Designing a minibinder for an Hpt domain protein

The starting design is an 89-residue helical minibinder that lies against the helices of its target, an Hpt domain protein from Planctomycetes bacterium K23_9.

Target sequence: MTVAASPKSESIIDIDQALTFTGGDPEMLLSVAELFSEEGPLQLQAIGQSIDDVDAAGIQRTAHQLKGSVVIFGADRTAKAALDVEMMARSGDLSEISNAWMALQSEMKKLFAELKELPDRLASSNEDQIK

Starting design: MSKKEKLRELRARVGGGNIRLIAAIMVLQRYLEVGANRFPAEGQRERLREYRDDVPEDDVDVRDIIDELLEIVEEIIEELEEEEEAANQ

Here is the predicted structure of the unmutated complex.
Amino acid sequence: MTVAASPKSESIIDIDQALTFTGGDPEMLLSVAELFSEEGPLQLQAIGQSIDDVDAAGIQRTAHQLKGSVVIFGADRTAKAALDVEMMARSGDLSEISNAWMALQSEMKKLFAELKELPDRLASSNEDQIK
Amino acid sequence: MSKKEKLRELRARVGGGNIRLIAAIMVLQRYLEVGANRFPAEGQRERLREYRDDVPEDDVDVRDIIDELLEIVEEIIEELEEEEEAANQ
């Protein structure tokens, strides 16, 4: 029985865009994805810490950095959630920061899950091209 | 200073958290190792310009790193254009 019943319309990663950012090289994409899987959680923690500290400048810098990282993977929903956090910090109006932070955490969880599957997905596609 | 050495120094300045810049550096290092094609290199230039426009004005360190990366990619593109012209002679 198939385990690939998940609809593709809910995919967080846009593979074509991710390949564009990594020079069209699937092995480079996997290397970047591995690095982000290690560093992304640390960046998310840094945002959370800045929020706890009510450090608007820190929130802005760390959210902007995370937004730039997720753009590599074409993760538009995740990038929007990071942008919402960044813009609240930039404006100084943190009244909705808890909601924006929860949304960002939710989208990042989905992105991390797809990143874990990416090597298998690319290996399967590569096997289809052998010949 | 060679492009390869400059990229290594830029990587040290970026830190571990800016994956967007690290990915750009890795792609350019790959170009220097195995060669580049003009259109993908121009694509990297466009990606760096877009990121630069999105970086806050007070994040001088990131903007400076992007500008140095742009200089490197412009050199790569210029060399590719010279190679194409020489091949057409």

The binder's second helix supplies much of the interface. Its I19, I22, A23 and M26 cover a largely hydrophobic surface that includes target M28, V32, L35 and F36, while R30 forms a salt bridge with target D25. From the third helix, Q44 hydrogen-bonds to the backbone of target T20 and F21, R47 rests on target F21, and D54 pairs with target K67.

All structures and outcomes here come from computer predictions of the complex and its interface, not from measurements. Each design is made from, and compared with, the best so far, called the working design. Residues belong to the binder unless marked as the target's.

1. Y31, in the second helix, only grazes target G23. Does Y31F hurt predicted binding? Result: No, it helps. F31 settles against target G23, though N18 loosens its contact with target Q65. Losing the hydroxyl may let the ring sit closer to the exposed backbone at this glycine. Y31F enters the working design.

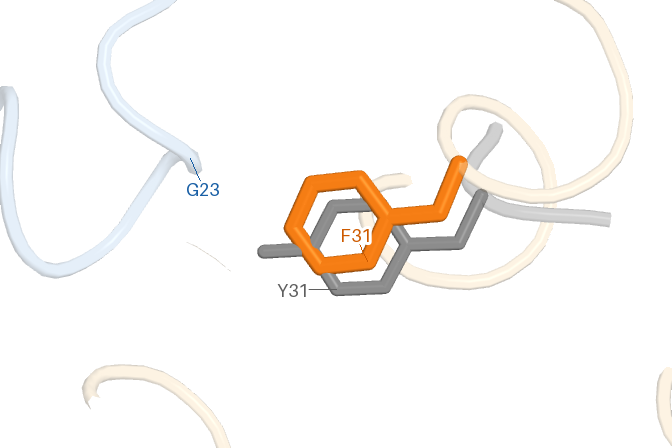
Y31F beside target G23, with the old side chain gray, the new one orange and the target blue. Here and below, any dashes link polar atoms that lie close in one sampled model; a bond that most other predictions lack is treated as absent in the text.

2. I19 nestles among target L35, F36, E39 and S69, while A24 (second helix) and G43 (third helix) have no lasting contacts. Is predicted binding up, down or flat after I19V/A24S/G43Y? Result: Flat, so the working design stays. V19 keeps the same partners, S24 brushes target F21, and Y43 lies on target T20 and F21. These gains may be offset as F31, Q44 and R47 lose contacts in the same area.

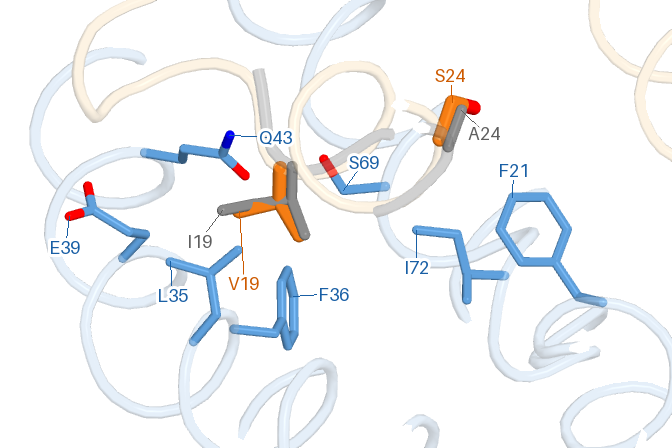
I19V and A24S, with target residues including F21, L35, F36 and S69.

3. P56, in the loop after the third helix, leans on target H64. Does P56F reduce predicted affinity? Result: Yes, it seems to fall sharply. F56 finds no steady partner and the binder shifts, losing the F31 contact and Q44's hydrogen bonds. Proline's rigidity may help position this loop in the current design.

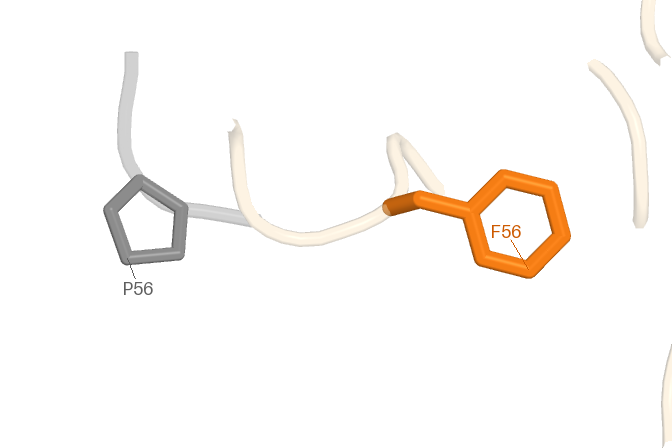
P56F, with the old binder laid onto the new pose and no target residue near enough to draw.

4. A24 makes no regular contact with the target. Does A24S alone hurt modelled binding? Result: Yes, it does. S24 gains no partner, and Q44 loses its hydrogen bond to target T20. Serine favors helices less than alanine does, which could matter, but the contacts offer no direct explanation.

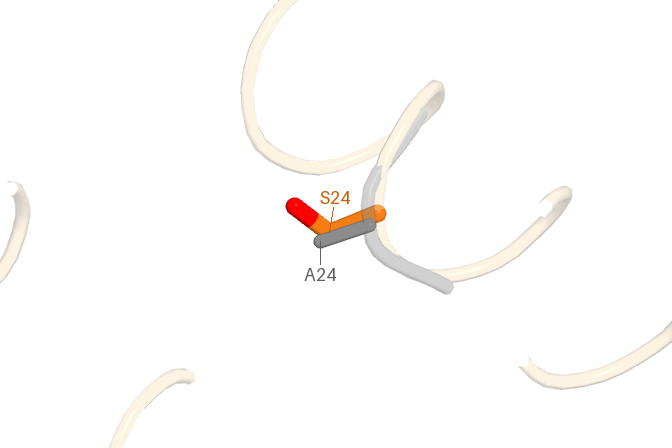
A24S, with no target residue close enough to show.

5. Loop residue N18 skims target Q65, R20 in the second helix lies against target G68 and I72, and R47 rests on target F21. Up, down or flat: predicted binding after N18H/R20Y/R47I? Result: Far down. H18 and I47 keep the old contacts, while Y20 trades target G68 for target F21. G17's backbone hydrogen bond to target Q65 disappears, as do contacts from F31 and Q44. A bulky ring may fit poorly at position 20, though no replacement is isolated.

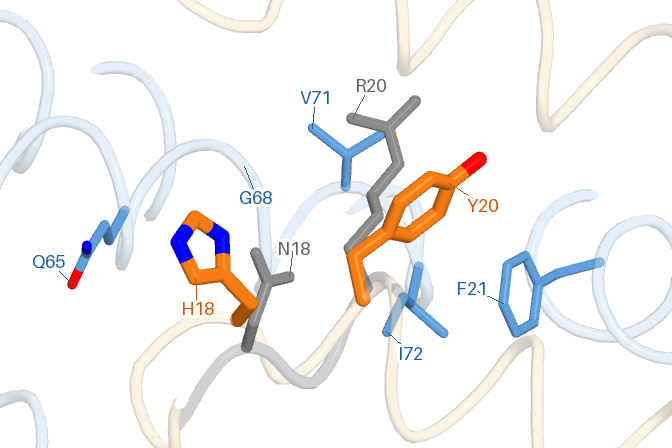
R20Y and N18H, with target F21, Q65, G68, V71 and I72.

6. R20 extends along target G68 and I72. Does R20M alone reduce predicted affinity? Result: Yes, it appears to drop greatly. M20 touches target F21 and I72, while D54's salt bridge, P56's contact and Q44's bond to target T20 are lost. Like tyrosine, methionine leaves target G68, suggesting that the long, charged arginine helps seat the binder in a way these uncharged side chains cannot.

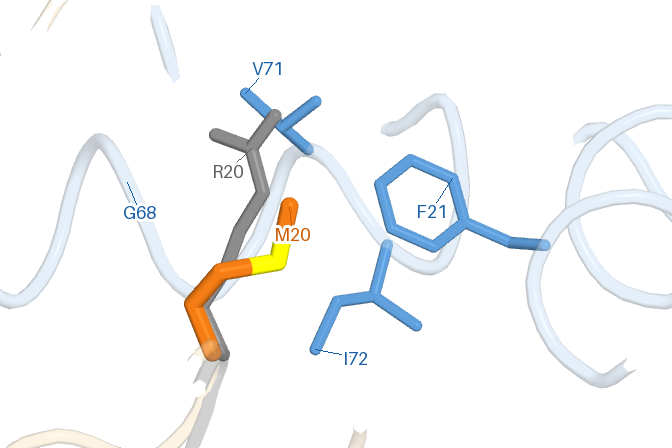
R20M, with target F21, G68, V71 and I72.

7. R47 lies against the ring of target F21. Does R47F hurt predicted binding? Result: Yes, it hurts. F47 keeps that partner and some contacts form elsewhere, but M26, V27 and F31 come away from target M28, T22 and G23, respectively. Accommodating the rigid ring may cost the second helix part of its fit.

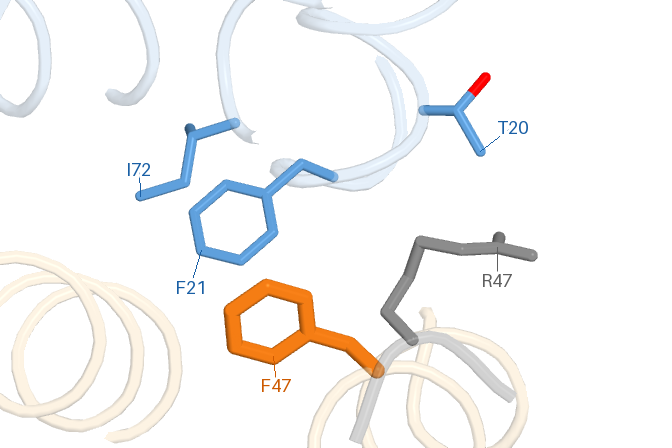
R47F, with target T20, F21 and I72.

8. N18 lightly touches target Q65, R20 meets target G68 and I72, and I22 covers target L35. Does computed binding go up, go down or stay flat with N18F/R20M/I22T? Result: Down, by a lot. F18 lies on target Q65 and T22 still reaches target L35, but M20 again leaves target G68, and G17 and Q44 lose hydrogen bonds. R20M, harmful alone, could account for the drop.

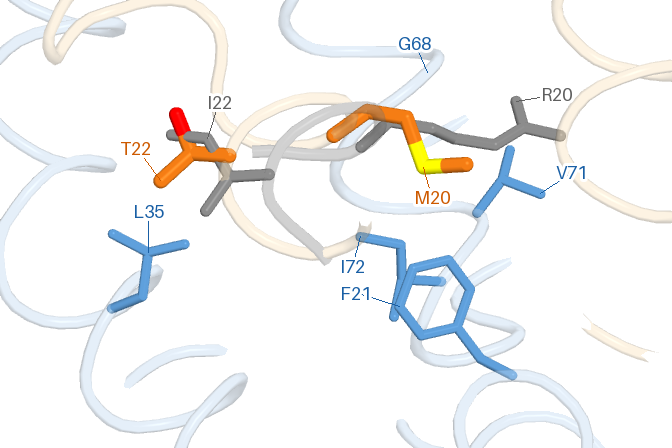
R20M and I22T, with target F21, L35, G68, V71 and I72.

9. R47's partner is target F21. Does R47Y reduce predicted affinity? Result: Yes, it seems to decrease. Y47, A23 and V27 gather around target F21, but Q44 loses its hydrogen bonds and F31 leaves target G23. As with phenylalanine, a ring introduced here alone appears to disturb more than it adds.

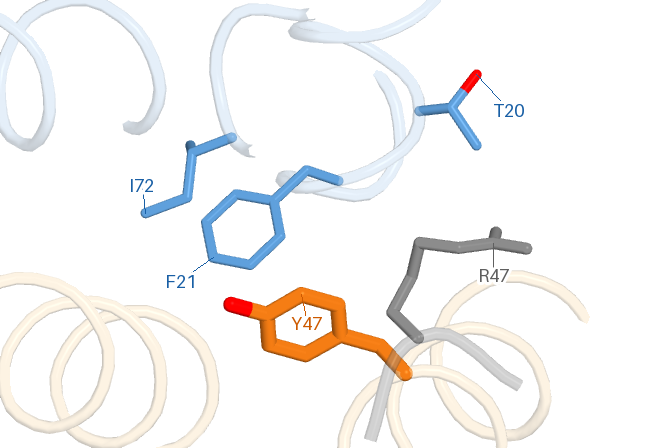
R47Y, with target T20, F21 and I72.

10. A24 has no steady partner, R47 touches target F21, and P56 touches target H64. Does A24S/R47F/P56F hurt predicted binding? Result: No, it helps, although each replacement hurts alone. F47 spans target F21 and I72, F56 lies on target R61 and H64, and S24 grazes target F21. A23 and V27 also close on target F21, while D54's salt bridge and Q44's bond to target T20 go. The replacements may together allow a seating that none supports separately. All three join F31 in the working design.

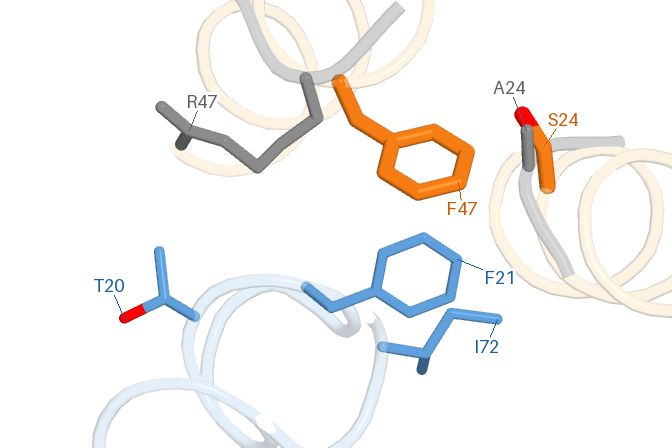
R47F and A24S, with target T20, F21 and I72.

11. D54 now hydrogen-bonds to target H64 through both backbone and side chain. Up, down or flat: expected binding after D54E? Result: Down. E54 keeps those bonds and adds packing against target H64, so the contacts do not explain the decline. The longer, more flexible side chain may cost more to hold in place.

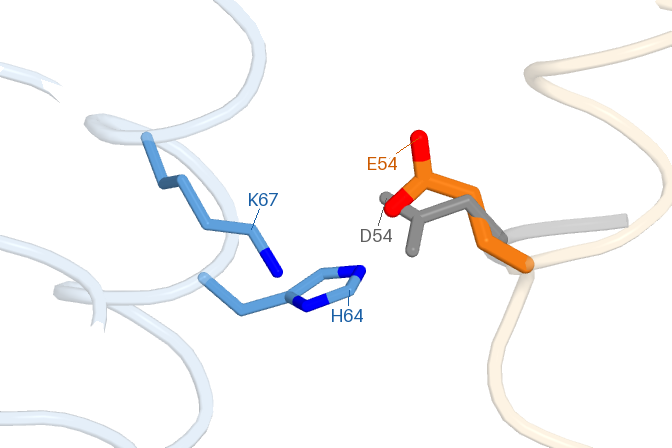
D54E, with target H64 and K67.

12. M26 covers target M28, S31 and V32, V27 meets target F21, T22 and M28, and loop residue D59 forms a salt bridge with target R61. Does M26L/V27M/D59Q reduce predicted affinity? Result: Yes, it seems to fall steeply. The binder can no longer be placed reliably, so its new contacts are unknown. Reshaping the central packing while removing a charge may be too disruptive, but the blame cannot be divided.

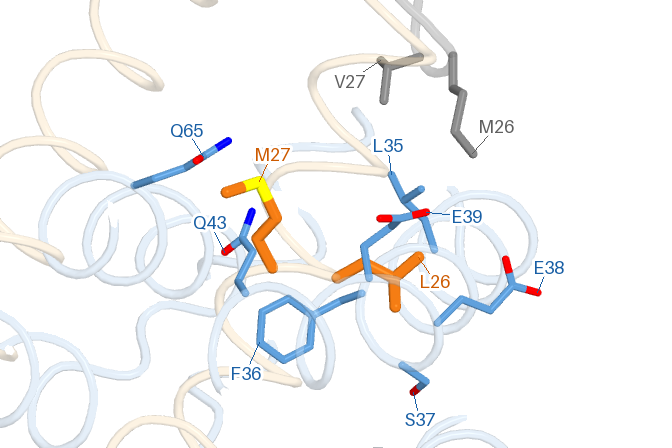
M26L and V27M laid onto the earlier design's pose, with target residues including L35, F36, E39 and Q65.

13. V27 fits among target F21, T22 and M28. Does V27Y hurt modelled binding? Result: Yes, it weakens it. Y27 retains only target T22, and I19 loses a contact with target Q43. Tyrosine is probably too large for the space that valine fills.

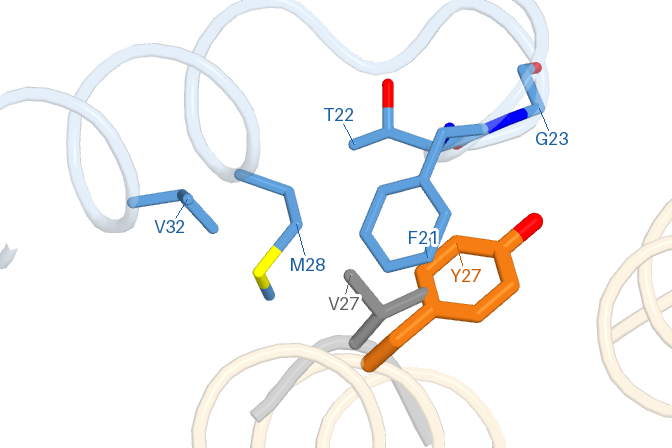
V27Y, with target F21, T22, G23, M28 and V32.

14. I19 contacts target L35, F36, E39, Q43 and S69, while G43 and fourth-helix R63 have no stable partners. Is predicted binding up, down or flat after I19V/G43Y/R63A? Result: Up. V19 keeps all but target Q43, Y43 covers target T20 and F21, and A63 makes no steady contact. F56 gains target Q60, while R30 loses a salt bridge with target E27. The added ring is a plausible contributor, but none of the replacements is isolated, and design 2 included I19V/G43Y without a gain. All three enter the working design.

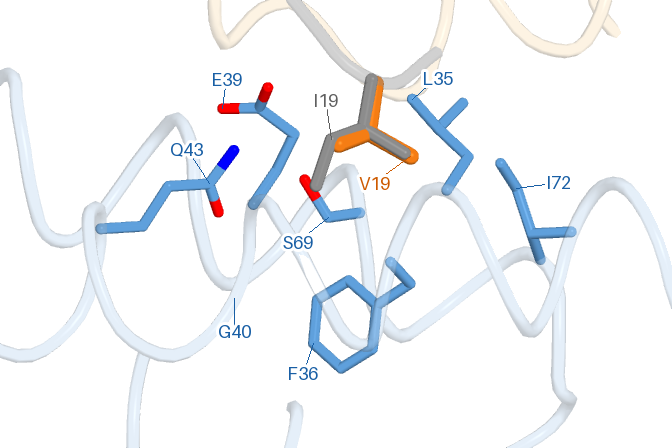
I19V, with target residues including L35, F36, E39, Q43 and S69.

15. I22 rests on target L35, M26 on target M28, S31 and V32, and Y43 on target T20 and F21. Does I22H/M26V/Y43E reduce computed affinity? Result: Yes, it seems much lower. H22 still meets target L35, but V26 reaches only target M28, E43 has no steady partner, and F39 leaves target T20. Shorter or more polar side chains probably cover this hydrophobic surface poorly.

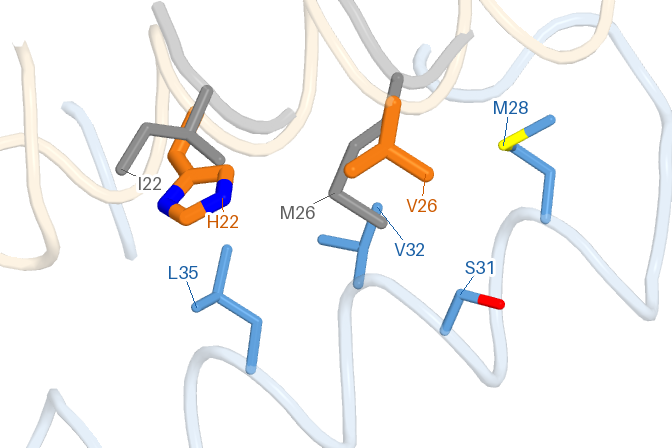
M26V and I22H, with target M28, S31, V32 and L35.

16. L28, Y51 and E82, in the second, third and fourth helices, make no sustained target contacts. Does L28A/Y51F/E82A hurt predicted binding? Result: No, it is essentially unchanged. V27 loses target M28, but the new side chains also stay off the interface, which likely explains the tolerance. The replacements are not kept.

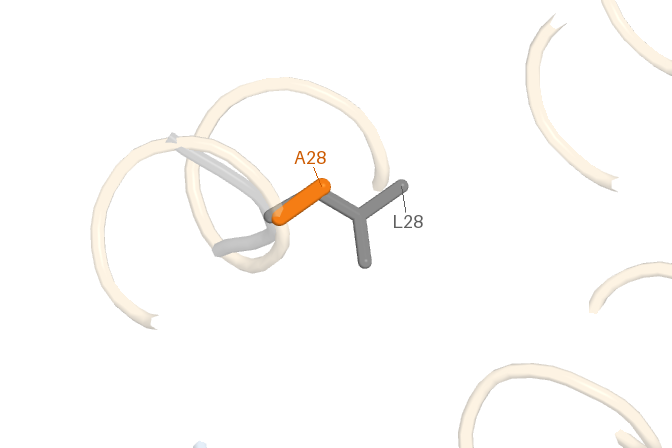
L28A, with no target residue near enough to draw.

17. A23 sits against target F21 and V32. Up, down or flat: modelled binding after A23I? Result: Sharply down. I23 additionally reaches target L35 and I72, but V19 loses target L35, M26 loses target V32, and G17's bond to target Q65 breaks. The branched side chain probably acts as a wedge where alanine allows a close approach.

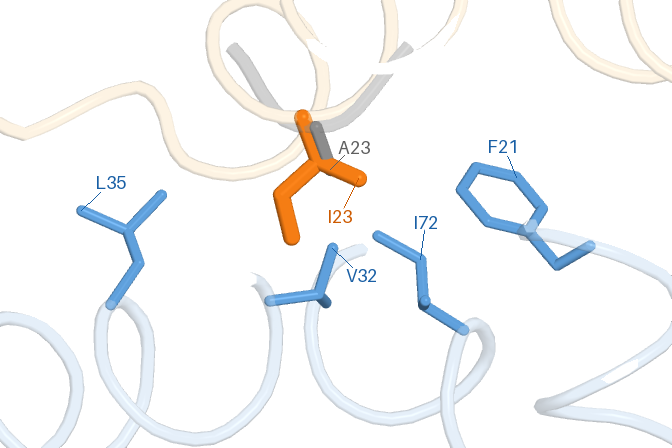
A23I, with target F21, V32, L35 and I72.

18. G17, in the loop before the second helix, hydrogen-bonds through its backbone to target Q43 and Q65. Does G17N reduce predicted affinity? Result: No, it seems steady. N17 keeps those bonds and adds a side-chain bond to target Q65, which may do little more than replace bonds to water. The working design keeps G17.

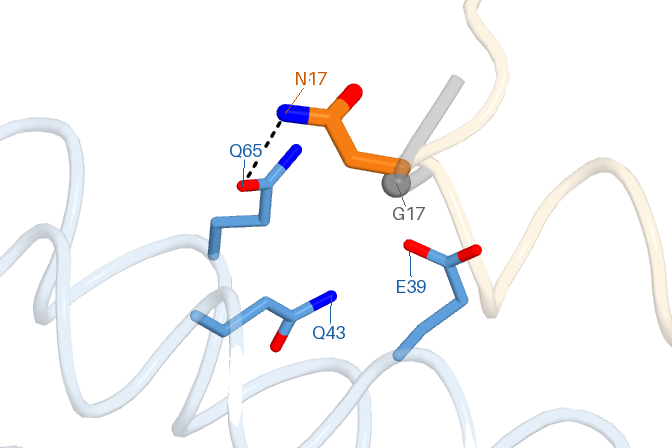
G17N, with target E39, Q43 and Q65.

The best design overall is design 14, which carries I19V/A24S/Y31F/G43Y/R47F/P56F/R63A. Its predicted binding is far better than the starting design's, and its interface is modelled with confidence.

Final design: MSKKEKLRELRARVGGGNVRLIASIMVLQRFLEVGANRFPAEYQREFLREYRDDVFEDDVDVADIIDELLEIVEEIIEELEEEEEAANQ

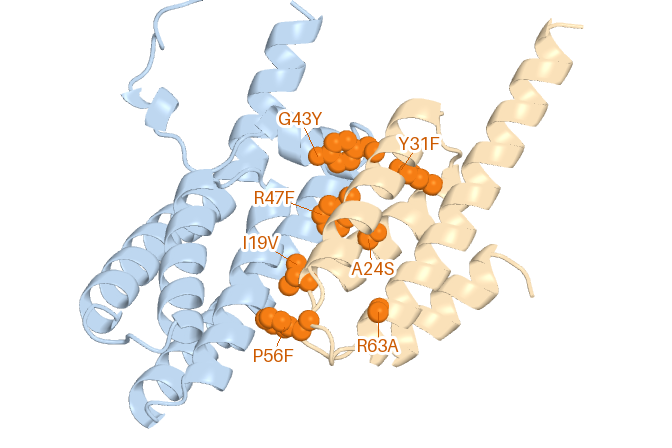
The whole final complex, with the target pale blue, the binder pale orange and side chains that differ from the start as orange spheres.

The predictions favor a closely fitted hydrophobic face on the binder's second helix: valine or isoleucine at 19 beside target L35 and F36, isoleucine at 22, a small alanine at 23, a long methionine at 26 and a compact valine at 27. Arginine is preferred at 20, against target G68. Phenylalanine improves on tyrosine at 31, although it is not a steady contact in the final complex.

They also favor aromatic rings at 43 and 47 around target F21, and at 56 against target R61 and H64, but these gains appear only in combinations. Polar contacts border the favored interface: G17's backbone with target Q43 and Q65, R30 with target D25, Q44 with the backbone of target F21, D54 with target H64, and D58 and D59 with target R61.

The predictions argue against added bulk at 23 or 27, replacing R20, lengthening D54, introducing a ring at 47 or 56 alone, and making 22, 26 and 43 shorter or more polar together. An added contact is most promising when the second helix keeps its close fit.